The target was a Tyr recombinase domain-containing protein from Actinomycetes.

Target sequence: MKLRRPKTSGEVDRRSVVNPAQARELLVALTYCGRTRGPMLAAMFACMYFSGLRPAEAAGLREKDCHLPSSGWGLLTLEKTRPQSGKRFTDSGEGFDERGLKHRAEGTTRIVPIPPELVTILRTHLETYGTAKDGRLFRTRTGGVISASAYAKIWKEARTYALTPEQVASPLAARPYDLRHAAVSLWLNAGVHAPEAAERAGHGIDVMLRVYAKCIDGQCEIANQRIEVALVS

Starting nanobody sequence, numbered sequentially along the chain: QWQLVESGGGLVQAGGSLRLSCTASGFTISTYLFGWYRQTAGNEREWVAVIFKNGGIIYADSVKGRFTISRDNAKNTVYLQMNSLKPEDTAVYYCAAIRRIFFLTFHWGQGTPVTVSS

Computed backbone of the complex, before any changes:
Amino acid sequence: MKLRRPKTSGEVDRRSVVNPAQARELLVALTYCGRTRGPMLAAMFACMYFSGLRPAEAAGLREKDCHLPSSGWGLLTLEKTRPQSGKRFTDSGEGFDERGLKHRAEGTTRIVPIPPELVTILRTHLETYGTAKDGRLFRTRTGGVISASAYAKIWKEARTYALTPEQVASPLAARPYDLRHAAVSLWLNAGVHAPEAAERAGHGIDVMLRVYAKCIDGQCEIANQRIEVALVS
Amino acid sequence: QWQLVESGGGLVQAGGSLRLSCTASGFTISTYLFGWYRQTAGNEREWVAVIFKNGGIIYADSVKGRFTISRDNAKNTVYLQMNSLKPEDTAVYYCAAIRRIFFLTFHWGQGTPVTVSS
């Protein structure tokens, strides 16, 4: 068998993308899952949908990362996943080059504007649940990080309440990551330009163009209408 | 104007049954989520049963197997059938419509008291 390089990213399966009404119903269903755990995690899933965060980014979100004004849009400040260079590690787990010098991964941040709805959700979450000792919004009963298997299980339960049996069997929002796909798809369909969407999502522009090609390509008619309006003004 | 009116509460002995009704006016129930909630003195309201637009239903563990939520779109009414009642089911029961699907935009009824005596 000849192995090809695996796809690094595929196009979004449009059957997996929820509309806003479906997403909101799923978020409500979470508040009825797992007694205290589901209600606390509803805000985590809301971050994936309303701000396009990766599940791991949402799970690690800290209070100090959030700017939550009493009205209007807020902001999340996120540290991008730093790449690990091919180097040998010390016992401390820090990366080093071959000369044995400490090589600190360069930290970058991205700023994600968040809509007033998410601001309200996060303010309510903080008032109700507070944070873990290290400032994280979401945690286990013992204060640890919520595992991917744990929140995926709760998501699967929520799907059974908010979706029809046919939808549950379909790709529709089958994984938590599909909320992020729905967010980015929504932005592009709303006319957010691909470079801005890529910056918000923490994608490279090349990844954005490949993964969401059909969202971008499908806007030709709308663009023509906008050009026509501009030519008349 | 949206209005929800609960009825059917009262005094019942343990092991008995009651059927609560929640009739909506000013809107059509078929397009909203509904829940039954209850509140005991000195405590927060807690959810009991929720029915989703697509017919999905959730029950609190404390009532599962004993309570049944349903709705009748023609009568614009949501029901809670309560069987095998226990003294700990004593509370004021509220019907709520969820106008916005996320986060607590509720329209509440006035509540109907239920007392379960031993």

All structures and binding outcomes below were estimated by computation, and none was measured.

## Round 1: positions 50 and 101

Replacement of the binder's Val50 to Phe in CDR2, with Ile101 to Val in CDR3, was predicted to weaken binding. Val50 had rested against target Tyr32, and Ile101 against target Arg24 and Val28. The variant could not be placed reliably, so crowding by the larger ring remained only a possible cause. The starting design was kept.

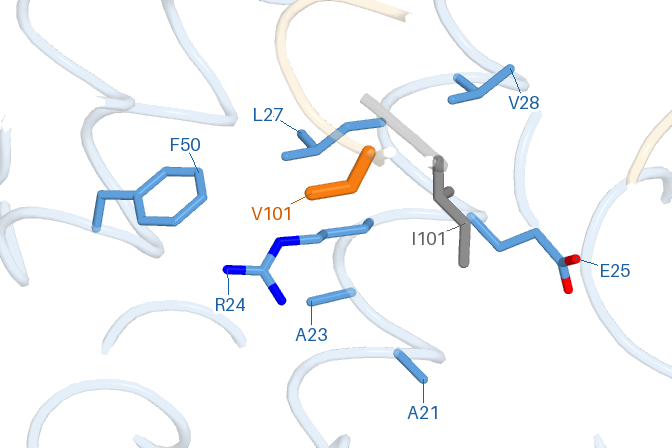
Ile101 to Val, laid onto the earlier pose, with the old side chain gray, the new one orange and target residues including Arg24 and Val28 blue. These views use one predicted model apiece and draw its polar contacts as dashes; the discussion ignores those that don't recur across predictions.

## Round 2: positions 101 and 102

Ile101 to Trp and Phe102 to Arg, both in CDR3, were predicted to be tolerated without benefit and were not adopted. Phe102 had packed against target Arg24, Phe50, Glu117 and Ile121, whereas the arginine found no stable partner. Trp101 only grazed target Arg24, Glu117 and Ile121. The contacts did not explain why losing this packing cost so little.

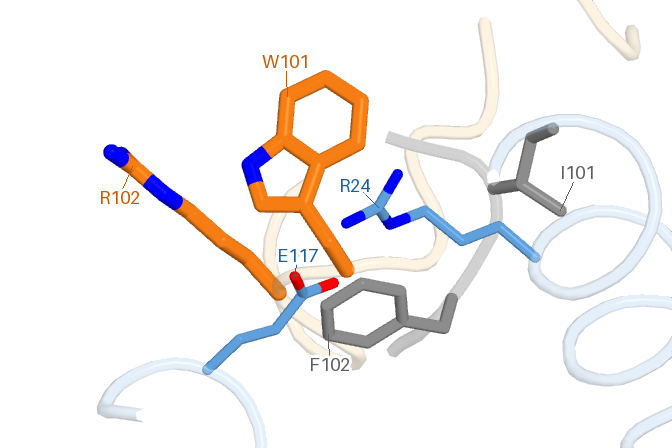
Ile101 to Trp and Phe102 to Arg near target Arg24 and Glu117, with the old binder laid onto the new pose.

## Round 3: positions 33 and 102

The calculation disfavored Leu33 to Tyr in CDR1 combined with Phe102 to Leu, and the pair was dropped. Leu33 had lain against Glu25 and Val28 on a target helix, close to the patch covered by the binder's Phe102. No dependable pose emerged, so neither replacement could be singled out.

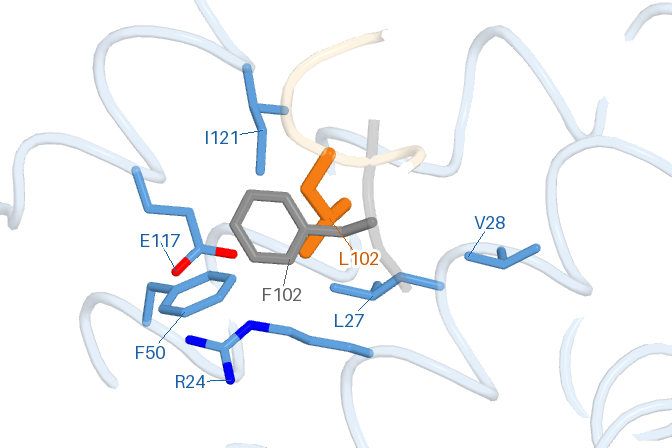
Phe102 to Leu among target Arg24, Phe50, Glu117 and Ile121.

## Round 4: positions 33 and 53

With Leu33 to Tyr and the CDR2 replacement Lys53 to Leu, computed binding went down, and the starting design stood. Both original side chains had touched target Glu25, but the new pose was uncertain. Tyrosine at position 33 was common to this round and the last, suggesting a poor fit, although it was never tested alone.

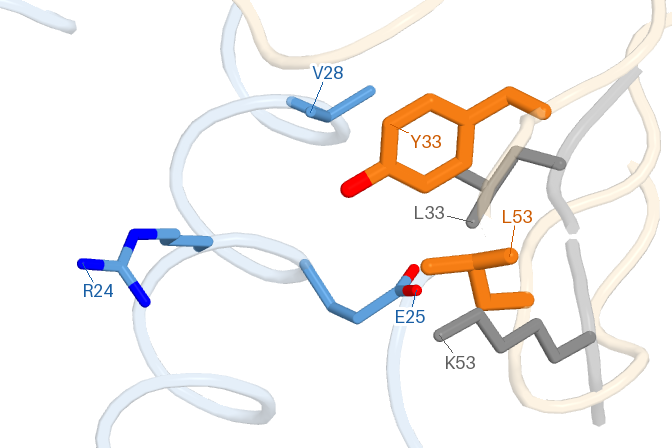
Leu33 to Tyr and Lys53 to Leu beside target Arg24, Glu25 and Val28.

## Round 5: position 54

Asn54 to Ser in CDR2 was predicted to strengthen binding, giving a new best design so far. The asparagine had hydrogen-bonded to the backbone of target Ala162 and touched Thr164. Serine bonded instead to the backbone of target Tyr161 and packed against the adjoining loop at Leu163 and Thr164. The binder's Lys53 also gained a backbone hydrogen bond with target Glu25, so the shorter side chain may have let CDR2 settle more snugly.

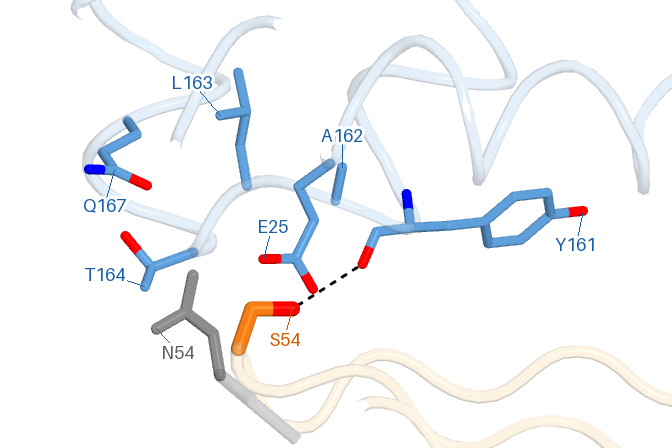
Asn54 to Ser beside target Tyr161, Ala162, Leu163 and Thr164.

## Round 6: position 57

Ile57 to Val in CDR2 left computed binding about level and was not retained. Either side chain only brushed target Tyr161, which probably made one methyl group unimportant. An added contact between the binder's Phe52 and target Val28 brought no evident benefit.

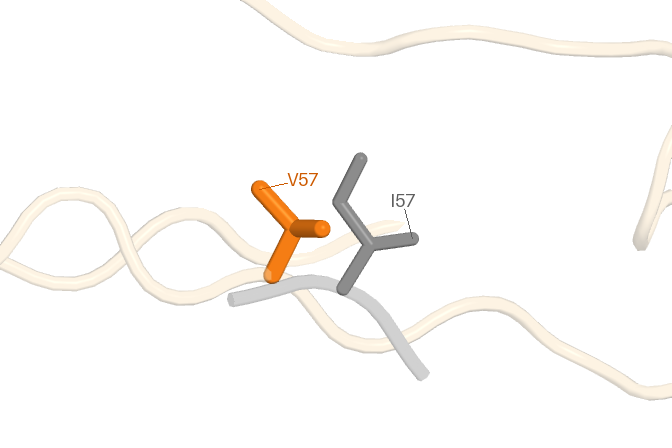
Ile57 to Val, with no target residue close enough to be drawn.

## Round 7: position 56

Gly56 to Arg in CDR2 was favored by the calculation and carried forward. Glycine had scarcely reached target Tyr161, whereas the long arginine side chain packed against it. The pose also shifted, bringing the binder's Ile98 onto target Val28 and its Arg100 against the like-charged target Arg24. The gain could have reflected better coverage of the tyrosine, the repositioning, or both.

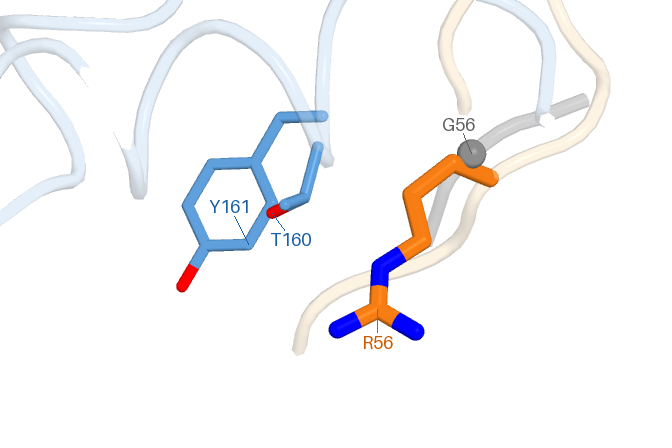
Gly56 to Arg beside target Thr160 and Tyr161.

## Round 8: positions 102 and 105

After Phe102 to Tyr and Thr105 to Gly in CDR3, computed binding went up sharply, and both were kept. By this stage Phe102 lay against target Ile121, Thr124 and His125. Tyrosine preserved those contacts, reached target Ala43 and hydrogen-bonded to the backbone of target Pro39. The binder's Arg100 also stopped packing against target Arg24. Position 105 had no lasting contact before or after, but glycine may have eased the loop's conformation. This round could not separate the two contributions.

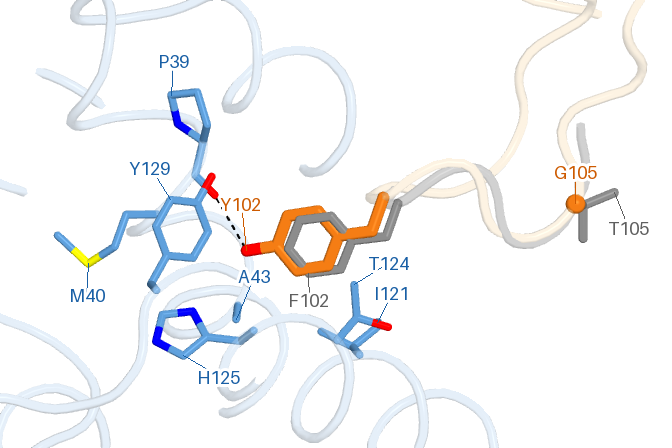
Phe102 to Tyr and Thr105 to Gly, with target Pro39, Ala43, Ile121, Thr124 and His125.

## Round 9: position 52

Phe52 to Tyr in CDR2 was computed to be unfavorable and was discarded. Phenylalanine had nestled among target Ala29, Tyr32, Tyr161 and Ala162. Tyrosine left Tyr32 and formed hydrogen bonds to the target backbone at Glu25 and Ala29, while the binder's Arg56 gained one to the backbone of target Thr160. However, the binder's Lys53 lost its packing and backbone bond with Glu25, and its Ser54 lost the bond to Tyr161. Accommodating the hydroxyl apparently disturbed more than it supplied.

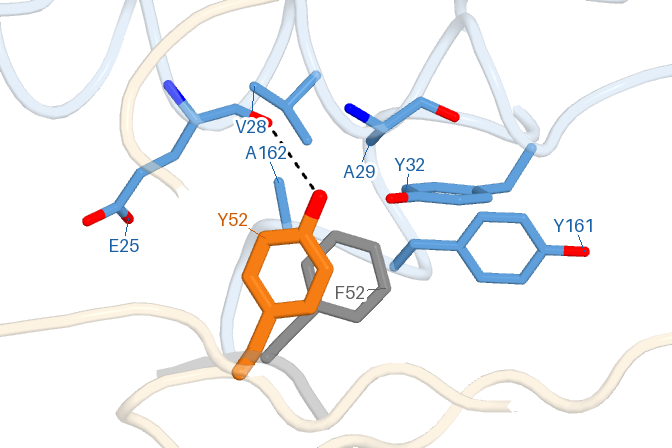
Phe52 to Tyr among target Glu25, Ala29, Tyr32 and Tyr161.

## Round 10: positions 33 and 102

Leu33 to Asn with Tyr102 to Ser was predicted to be roughly neutral, leaving the best design so far unchanged. Asn33 traded packing against target Glu25 and Val28 for a hydrogen bond to Glu25. Ser102 held none of the tyrosine's contacts, and the binder's Leu104 came away from target Thr120, among other losses. The new bond may have compensated in part, but the contacts did not fully account for the result.

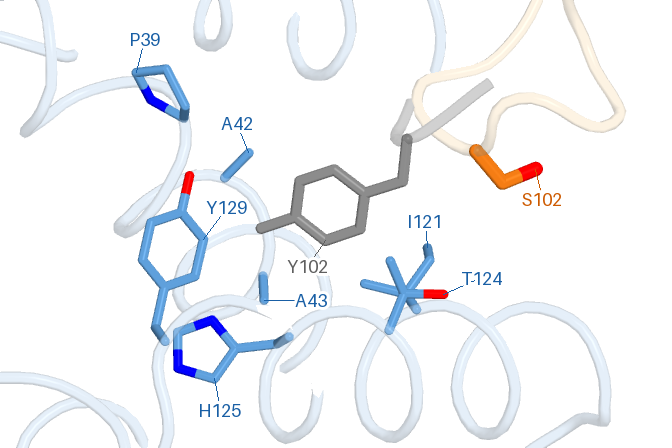
Tyr102 to Ser near target Pro39, Ala43, Ile121 and His125.

## Round 11: positions 98 and 102

Ile98 to Gly and Tyr102 to Phe, both in CDR3, were predicted to be advantageous and were adopted. Gly98 gave up contact with target Val28, which the binder's Phe106 now covered. The binder's Phe103 and Leu33 also reached target Thr31 and Tyr32, respectively. Phe102 lacked the bond to target Pro39 but packed against Ile121, Thr124, His125 and Tyr129, and the binder's Arg100 no longer lay near the positive charge of target Arg24.

Glycine may have allowed the loop to repack, though its effect was not isolated. The hydroxyl introduced in round 8 appeared dispensable in this setting.

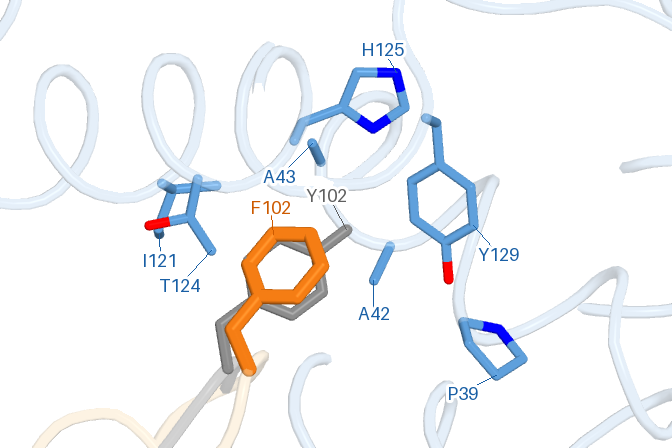
Tyr102 to Phe near target Pro39, Ile121, Thr124, His125 and Tyr129.

## Round 12: position 103

Phe103 to Thr in CDR3 lowered computed binding and was not kept. The ring had covered target Thr31, while threonine made only a glancing contact with target Tyr32. The small polar side chain probably could not cover the same stretch of helix.

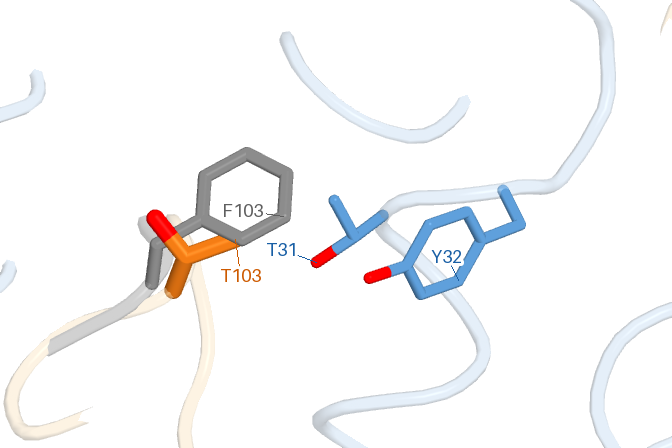
Phe103 to Thr beside target Thr31 and Tyr32.

## Round 13: position 106

Phe106 to Arg in CDR3 was disfavored by the calculation, so phenylalanine stayed. Packing against target Val28 gave way to a hydrogen bond with target Tyr32. The binder's Ile101 took over from Phe103 at target Thr31, and its Arg100 again approached target Arg24. One polar bond seemingly did not repay the lost hydrophobic contact and the renewed charge repulsion.

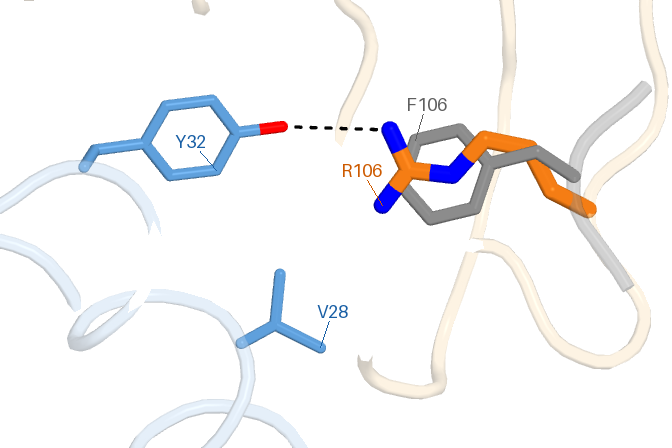
Phe106 to Arg beside target Val28 and Tyr32.

## Round 14: position 102

Phe102 to Trp was predicted to be severely damaging and was rejected. Tryptophan still touched target Ile121 but left Thr124, His125 and Tyr129 for Leu27 and Val28. The pose shifted, breaking the salt bridge between the binder's Arg100 and target Glu117 and separating its Leu33 from target Val28. The double ring was probably too bulky for the site that phenylalanine had occupied.

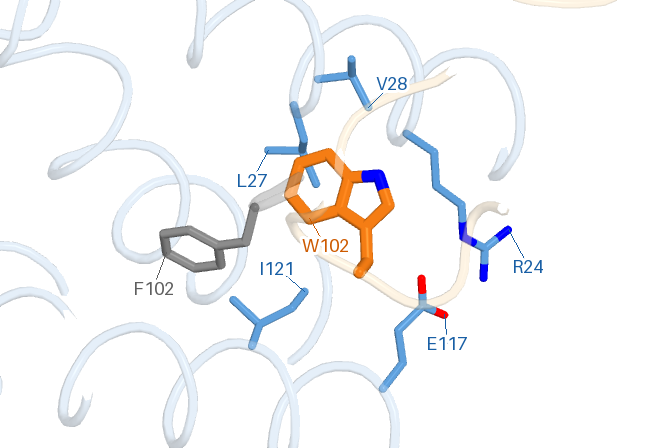
Phe102 to Trp near target Leu27, Val28 and Ile121, with the old binder laid onto the new pose.

## Round 15: positions 100 and 101

With Arg100 to Asn and Ile101 to Trp in CDR3, computed binding went down steeply, and neither was retained. The short, neutral asparagine lost the salt bridge to target Glu117 and hardly reached it. Trp101 kept the isoleucine's contacts with target Leu27, Ala42 and Ile121 and added Val28 and Thr31. Meanwhile, the binder's Phe52 moved from target Tyr32 and Tyr161 toward Glu25 and Val28. Either the missing charge pair or displacement by the large ring could have been responsible.

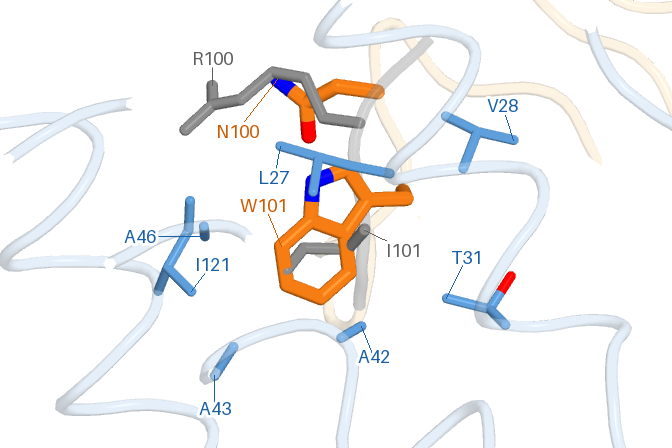
Arg100 to Asn and Ile101 to Trp, with target Leu27, Thr31, Ala42 and Ile121.

## Round 16: positions 100 and 101

Arg100 to Tyr with Ile101 to Trp was computed to be strongly unfavorable and was set aside. In a shifted pose, Tyr100 lay against target Arg24 and Val28 instead of Glu117, and Trp101 had no persistent contact. The salt bridge from the binder's Lys53 to target Glu25 disappeared too. As in round 15, the loss of arginine could not be distinguished from the addition of tryptophan.

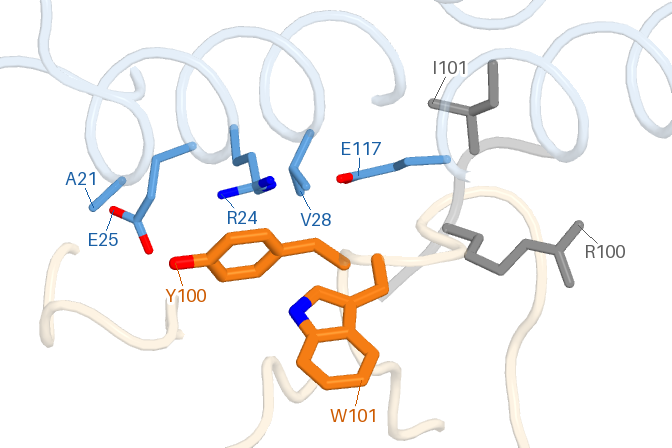
Arg100 to Tyr and Ile101 to Trp near target Arg24, Val28 and Glu117, with the old binder laid onto the new pose.

## Final design and target preferences

The best design overall came from round 11 and was predicted to bind far more strongly than the start. It carried Asn54 to Ser, Gly56 to Arg, Ile98 to Gly and Thr105 to Gly, and its interface was modelled with confidence.

Final sequence: QWQLVESGGGLVQAGGSLRLSCTASGFTISTYLFGWYRQTAGNEREWVAVIFKSGRIIYADSVKGRFTISRDNAKNTVYLQMNSLKPEDTAVYYCAAGRRIFFLGFHWGQGTPVTVSS

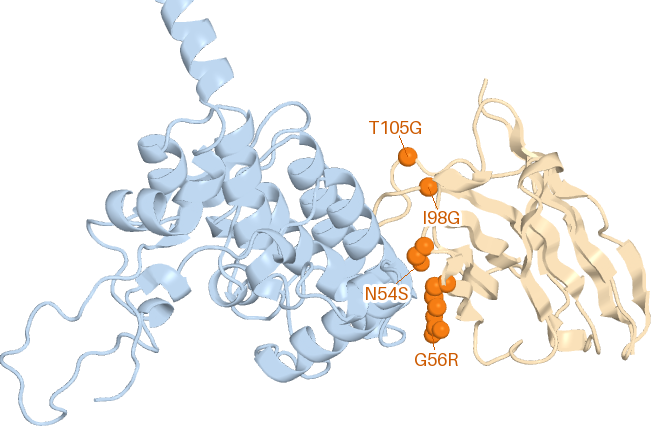
The final complex, with the target pale blue, the binder pale orange and side chains differing from the start as orange spheres.

The predictions favored a largely hydrophobic surface laid across the target's helices. Target Tyr32 was surrounded by the binder's Leu33, Trp47, Val50, Phe52 and Ile58, with a hydrogen bond from framework Tyr37. At target Tyr161, single replacements supported a small hydrogen-bonding serine at binder position 54 and a long arginine at 56. Positive side chains at binder positions 53 and 100 formed salt bridges with target Glu25 and Glu117.

In CDR3, the favored arrangement placed aliphatic Ile101 against target Leu27, Ala42 and Ile121, and Leu104 against target Thr120. Phenylalanines at 102, 103 and 106 covered the target around Ile121, Thr31 and Val28, respectively, although the ring at 102 could be lost in two paired replacements with little predicted cost. Glycines at 98 and 105 made no stable contacts, and each was favored only as part of a pair.

The predictions argued against tryptophan at binder position 102, tyrosine at 52, and the polar replacements tried at 103 and 106. They also disfavored combinations containing tyrosine at 33 or phenylalanine at 50, and especially those that removed Arg100 while enlarging Ile101. Extra bulk or new hydrogen bonds were not enough when the surrounding packing and charge pairs were disturbed.